Side-chain swaps in an antibody Fv against a Bacteroidota nucleotidyltransferase

The target was a nucleotidyltransferase from Bacteroidota: MVVERQKIRARLAAIKPILAQRYPIDSLAFFGSVARNEATNTSDIDILVEFNKPIGFQFFSLAKDLEDYLQMPVDLVSRNGIKPAYFVAIEPDLIYV

The starting Fv, numbered sequentially along each chain, was: VH: QVQLQESGPGLVKPSETLSLTCTVSGFSDRNGFSHWVRQAPGKGLEWLGVIFGYTDTLYNTPFTSRLTISVDTSKNQFSLKLSSVTAADTAVYYCARNYKSPILHWGQGTLVTVSS VL: EIVLTQSPDFQSVTPKEKVTITCRASQSVGTFLHWYQQKPDQSPKLLIKHASTLQSGIPSRFSGSGSGTDFTLTINSLEAEDAATYYCQQITGNTLTFGQGTKLEIK

In silico complex, binder last:
Amino acid sequence: MVVERQKIRARLAAIKPILAQRYPIDSLAFFGSVARNEATNTSDIDILVEFNKPIGFQFFSLAKDLEDYLQMPVDLVSRNGIKPAYFVAIEPDLIYV
Amino acid sequence: QVQLQESGPGLVKPSETLSLTCTVSGFSDRNGFSHWVRQAPGKGLEWLGVIFGYTDTLYNTPFTSRLTISVDTSKNQFSLKLSSVTAADTAVYYCARNYKSPILHWGQGTLVTVSS
Amino acid sequence: EIVLTQSPDFQSVTPKEKVTITCRASQSVGTFLHWYQQKPDQSPKLLIKHASTLQSGIPSRFSGSGSGTDFTLTINSLEAEDAATYYCQQITGNTLTFGQGTKLEIK
Repeated sequence: MVVERQKIRARLAAIKPILAQRYPIDSLAFFGSVARNEATNTSDIDILVEFNKPIGFQFFSLAKDLEDYLQMPVDLVSRNGIKPAYFVAIEPDLIYV
Repeated sequence: QVQLQESGPGLVKPSETLSLTCTVSGFSDRNGFSHWVRQAPGKGLEWLGVIFGYTDTLYNTPFTSRLTISVDTSKNQFSLKLSSVTAADTAVYYCARNYKSPILHWGQGTLVTVSS
Repeated sequence: EIVLTQSPDFQSVTPKEKVTITCRASQSVGTFLHWYQQKPDQSPKLLIKHASTLQSGIPSRFSGSGSGTDFTLTINSLEAEDAATYYCQQITGNTLTFGQGTKLEIK
């Protein structure tokens, strides 16, 4: 199955308000190969999330919910804990929903 | 590829603070969960707590008043401080990490003995 | 708080036998239940993740099953190197809990 950037953007935008009712989500974006239109059918979807409160182990529940919704492996990354240099590297690829 | 190593004193006196550091190699640019787990001699595994990112901490209930877990990102280290120790705190202490799966990477463990 | 209770606490087993270890959670953990093996003087090692998924590099004689509150680790045709202590572990509800452990010895 070919992963298309615009389909992923639309699906994440649709689920974001629902997930924000359950999780303290401040922002949601995707990046990496999907965002660059370079994804293969074996690619994970790289998703950047920012929280407005501590998330704790609910991080795993959120990752699971995203995988179930997208029917694809998700590599979930928290904005609040990544190194500054890593953020600078991914920033050009970010697509916020 | 990720490797963890505990360091710190092997002997701590009662009522003092047990302090350990975990050094992480094979550094990941992505945040993860950094845990401390201990095991008293002949006993089972006991989860002490975790830090996610820099400030998101969860502590196992018996330790909430005595335990601090912190991160030093400039040194790729995270640390344990357990105050007011007694002989019951004698254990092998493991640092451990996971990203999105259950705990996968464990240090070798370091024995800390609490004795006069 | 979620308590994980393993059964049995200890079992002495003959090589080539099938071994079954159970883990019961005091509340549903869905499939967020994992199994670890710990050999003497070693760090724990992940065997089974998410109730039934075998970790890479783990022999296929290990399998897991269950969901919700009742879980089973099975070792088909036990080998001598499987003498170890086995722990179930859950990560839900802002807690991480290990079962009390099940020690397997070879007769």

Every structure and binding outcome here was predicted by computation, not measured.

Modeling suggested that the first variant, heavy D29->L/Y54->L, lost much of the starting affinity. Heavy D29 had rested against target Y86, and heavy Y54 against target G81. With both leucines in place no reliable complex emerged, so the loss could not be traced to either swap.

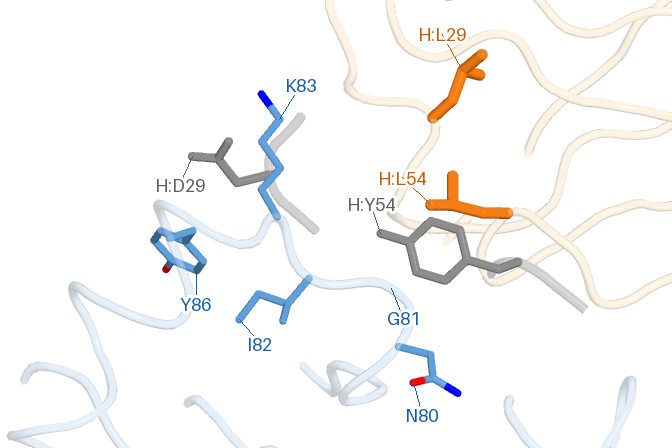
Heavy D29->L/Y54->L near target G81, I82 and Y86, with old side chains gray, new ones orange and target residues blue. Each close-up shows one of several predicted models, with close polar atoms joined by dashes; the text counts only contacts that most of the models share.

With heavy D56->L/light F32->E, the Fv was predicted to bind far less tightly than the start. Heavy D56 had hydrogen-bonded to the backbone of target I55 and G56, which a leucine side chain cannot do. Light F32 had lain against target K64. A glutamate might have paired with that lysine, but the model gave no trustworthy placement to inspect.

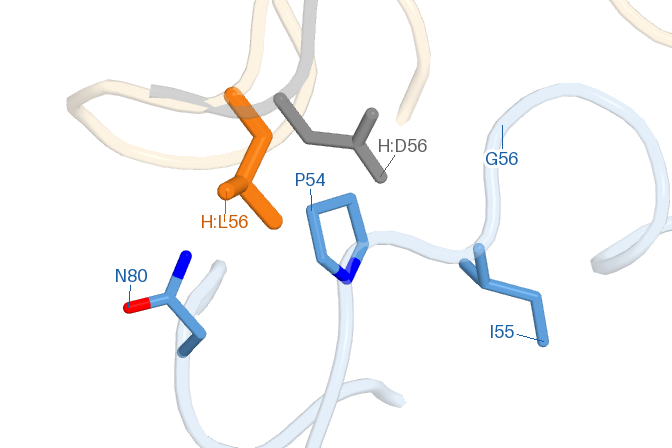
Heavy D56->L beside target P54, I55 and G56.

The computed effect of heavy F27->K/F33->V was strongly unfavorable. Heavy F33 had spanned target G56, F57, F59 and F60, whereas valine reached only F60. Heavy K27 also gave up the phenylalanine's contact with target K83. Poorer cover of the aromatic patch and repulsion between lysines could both have contributed.

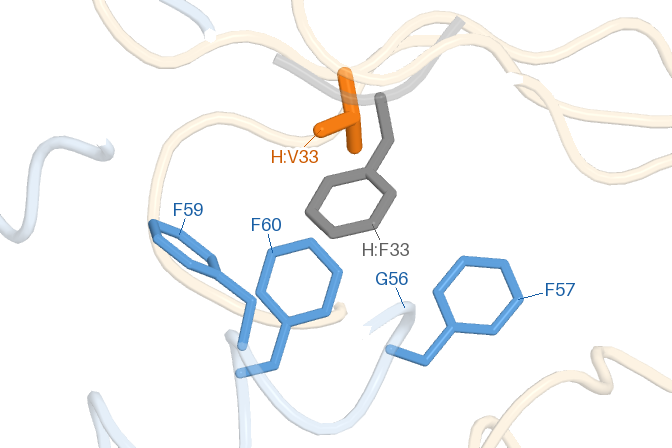
Heavy F33->V with target G56, F57, F59 and F60.

For heavy R30->L/D56->V, the prediction was much weaker binding, and the start remained the current lead. Heavy R30 had formed salt bridges with target D46 and D75 and a hydrogen bond to target Y86. Leucine can supply none of these, nor can valine replace the hydrogen bonds of heavy D56. The variant found no convincing binding mode, and the two costs could not be separated.

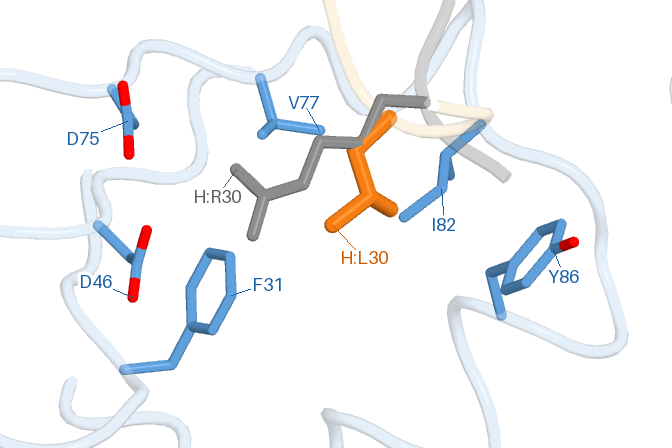
Heavy R30->L among target D46, D75, V77 and Y86.

Relative to the start, heavy Y54->F/light I91->L was predicted to favor complex formation, and it became the current lead. Without its hydroxyl, the heavy 54 ring shifted from target G81 to I82, a plausible hydrophobic partner. Light L91 kept the contacts with target F57 and F60, while light G93 gained a backbone hydrogen bond with F57. Together these gains apparently outweighed hydrogen bonds lost from heavy D56 and Y99.

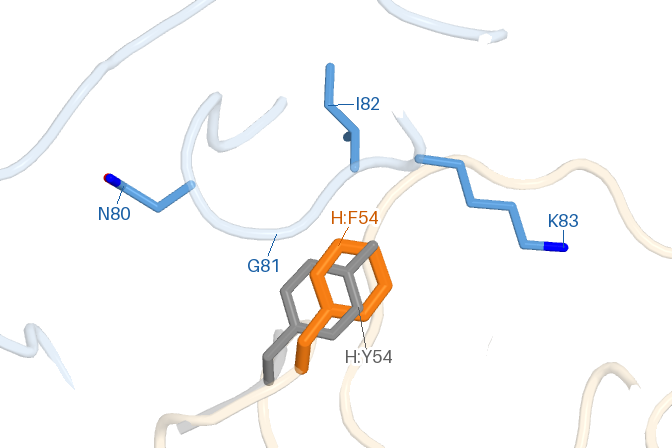
Heavy Y54->F alongside target N80, G81, I82 and K83.

With heavy G53->F/light T95->L added, affinity was expected to increase, and both swaps were carried forward. The glycine in CDR-H2 had only grazed target G81, but the new ring lay against target F59, S78 and G81, taking over some of the surface held by heavy F52. Light 95 made marginal contact with target F57 before and after, so the heavy swap looked the likelier cause.

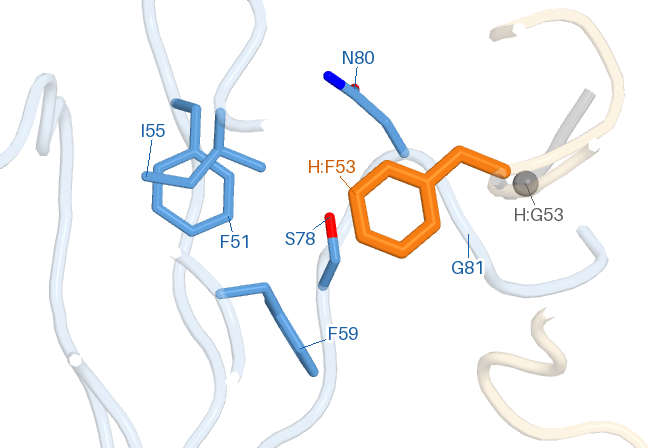
Heavy G53->F with target I55, F59, S78 and G81.

Modeling suggested that, upon light G30->S, the Fv retained its affinity. Neither residue at this CDR-L1 position engaged the target consistently, and the swap was not kept.

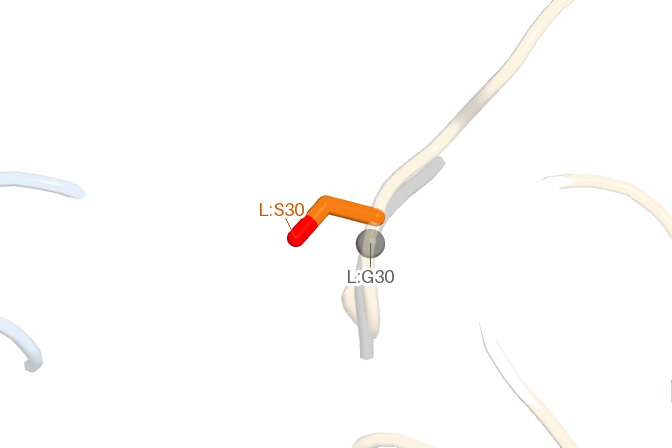
Light G30->S, with no target residue near enough to draw.

With the reversion heavy F53->G, the modeled Fv appeared to bind less tightly than the current lead. Heavy F52 returned to target F59 and S78, but evidently did not make up for the missing ring. This single swap showed that heavy F53 contributed on its own account.

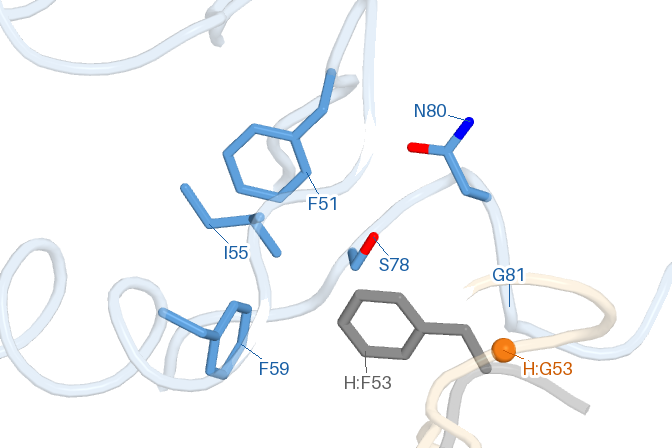
Heavy F53->G facing target F59, S78 and G81.

The predicted effect of heavy F53->N/F54->L on binding was sharply unfavorable. Heavy N53 hydrogen-bonded to the backbone of target G81 but left target F59 and S78. In the current lead, heavy F54 lay along the target loop from N80 to K83, where leucine made no lasting contact. Heavy N31 also lost its hydrogen bonds to the target backbone, suggesting that the disturbance spread into CDR-H1.

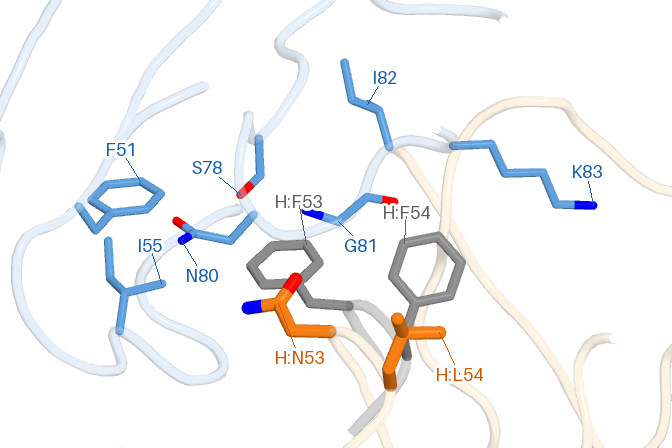
Heavy F53->N/F54->L near target S78 and N80 through K83.

Heavy F53->N alone was computed to be unfavorable, though less so than the pair. Asparagine touched target N80 and G81 but not F59, so a small polar group seemed a poor substitute for ring-to-ring packing. The milder loss implied that heavy L54 had added to the damage in the previous variant.

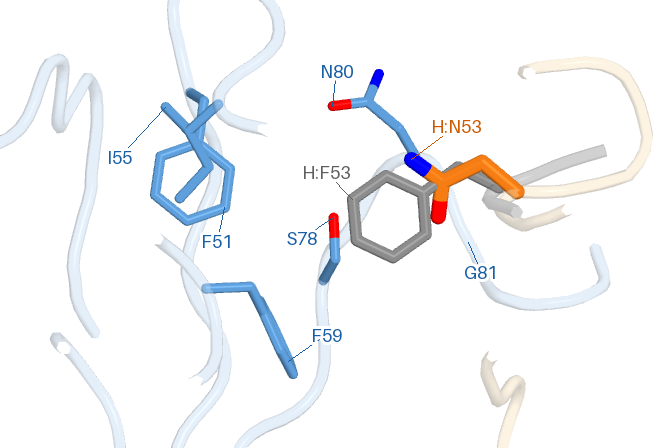
Heavy F53->N with target F59, S78, N80 and G81.

Relative to the current lead, heavy Y99->M seemed to leave predicted complex formation unaffected, and it was not retained. The CDR-H3 tyrosine had touched and hydrogen-bonded to target D75, while methionine merely brushed target F60. The tyrosine's hold on the aspartate was therefore probably worth little.

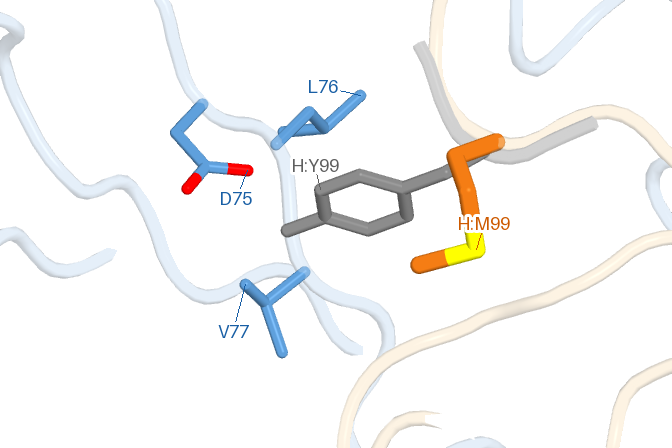
Heavy Y99->M beside target D75, L76 and V77.

After heavy N31->T/L58->V, affinity was expected to fall steeply. Heavy N31 had hydrogen-bonded to the target strand's backbone at L76 and S78, and threonine kept only the S78 bond, although it also touched target F59. The shorter heavy V58 no longer reached target F57, and light G93 lost its bond to that residue. Either site could have accounted for the drop.

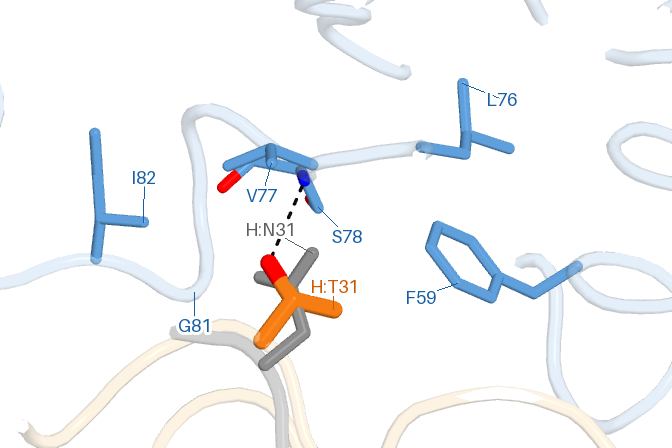
Heavy N31->T with target F59, L76, V77 and S78.

Modeling indicated that the Fv lost affinity upon heavy F54->S/light T31->M. Serine scarcely reached target G81, where the ring had covered N80 through K83. Light T31 had only skimmed target K64, and methionine made no stable contact, so the uncovered loop was the more plausible explanation.

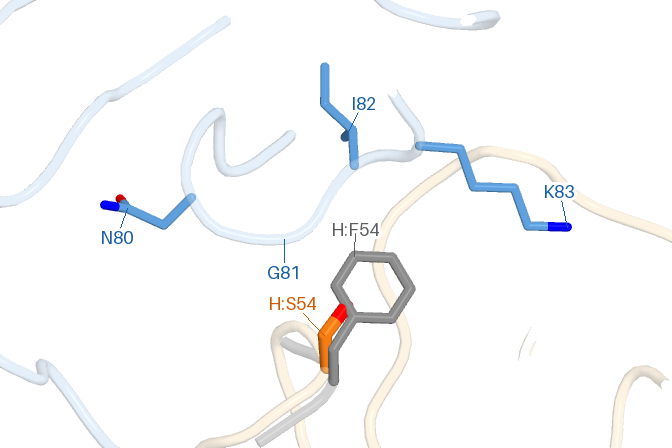
Heavy F54->S alongside target N80, G81, I82 and K83.

With heavy F53->G/F54->Y, which restored the starting CDR-H2, the Fv was predicted to bind less tightly. Both positions were left touching only target G81, the glycine faintly. Heavy F52 recovered its original contacts, but light F32 came away from target S61 and light G93 lost its bond to target F57. Since the glycine alone had also been unfavorable, the cost of the tyrosine hydroxyl remained unclear.

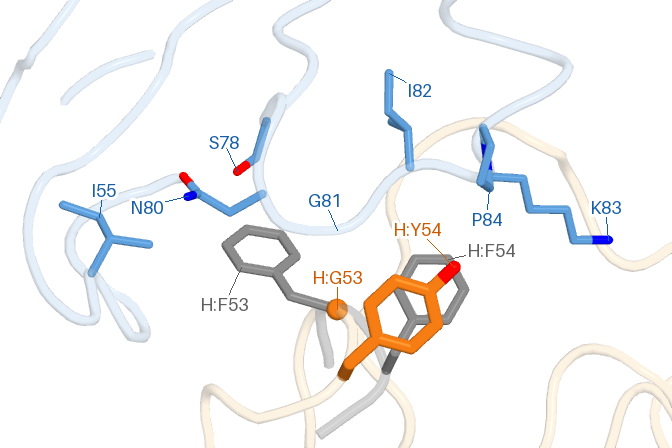
Heavy F53->G/F54->Y near target I55, S78, G81 and I82.

The computed effect of heavy Y99->R was favorable, and this variant became the current lead. Arginine replaced the tyrosine's hydrogen bond to target D75 with a salt bridge, joining heavy R30 and K100 at the acidic patch of target D44, D46 and D75. Charge complementarity would explain why it helped where neutral methionine had not, even though heavy D29 lost a salt bridge to target K83 and heavy N31 its bond to target L76.

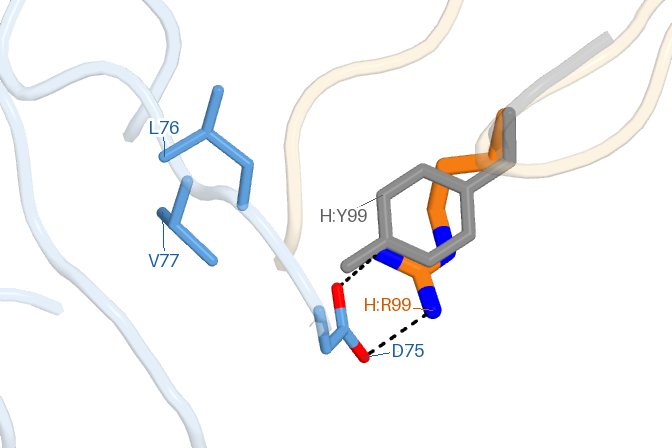
Heavy Y99->R beside target D75, L76 and V77.

For heavy F33->L/R99->K, the prediction was strongly unfavorable, and the current lead stood. Lysine preserved the salt bridge to target D75, while leucine held target F60 but traded F59 for F57. Farther off, heavy F54 slipped from target I82 and K83. With the charge conserved, the missing ring at heavy 33 was the more natural suspect, although neither swap was tried alone.

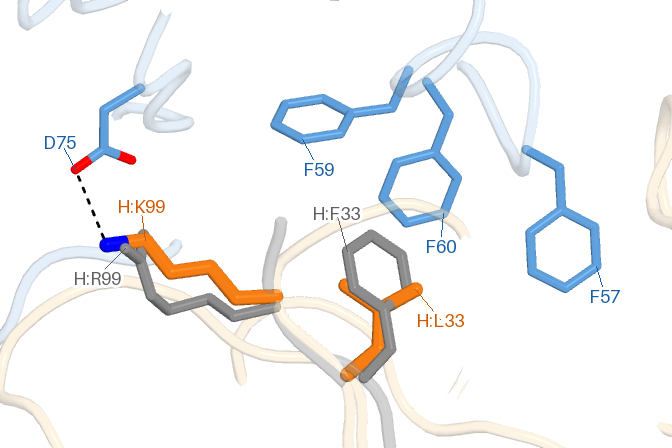
Heavy F33->L/R99->K with target F57, F59, F60 and D75.

The best design carried heavy G53->F/Y54->F/Y99->R and light I91->L/T95->L, and was predicted to bind far better than the start: VH: QVQLQESGPGLVKPSETLSLTCTVSGFSDRNGFSHWVRQAPGKGLEWLGVIFFFTDTLYNTPFTSRLTISVDTSKNQFSLKLSSVTAADTAVYYCARNRKSPILHWGQGTLVTVSS VL: EIVLTQSPDFQSVTPKEKVTITCRASQSVGTFLHWYQQKPDQSPKLLIKHASTLQSGIPSRFSGSGSGTDFTLTINSLEAEDAATYYCQQLTGNLLTFGQGTKLEIK

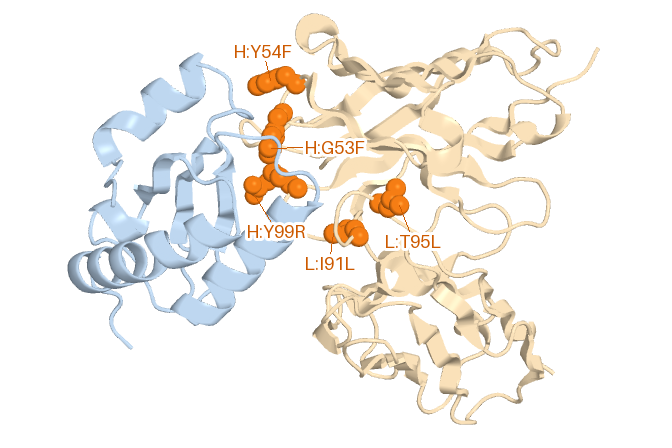
The final complex, with the target pale blue, the Fv pale orange and side chains that differ from the start as orange spheres.

Overall, the predictions favored hydrophobic cover for target F57, F59 and F60. Heavy H35, W47, V50 and L58 and light L91 and L96 surrounded F57, while phenylalanines at heavy 33 and 53 met F59, and another at heavy 54 lay along the target's N80 to K83 loop. Opposite the target's aspartates they favored positive charge, from heavy R30, R99 and K100, with heavy N31 hydrogen-bonding to the adjacent strand. Heavy F53 and R99 had the firmest support, from single swaps, whereas the other preferences rested on paired swaps or contacts alone, and light L95 had no demonstrated role.

The predictions disfavored glycine or a small polar residue at heavy 53, and every variant that removed the ring at heavy 33 or 54. They also argued, through paired swaps only, against aliphatic replacements for heavy R30 or D56 and against altering heavy N31 and L58 together.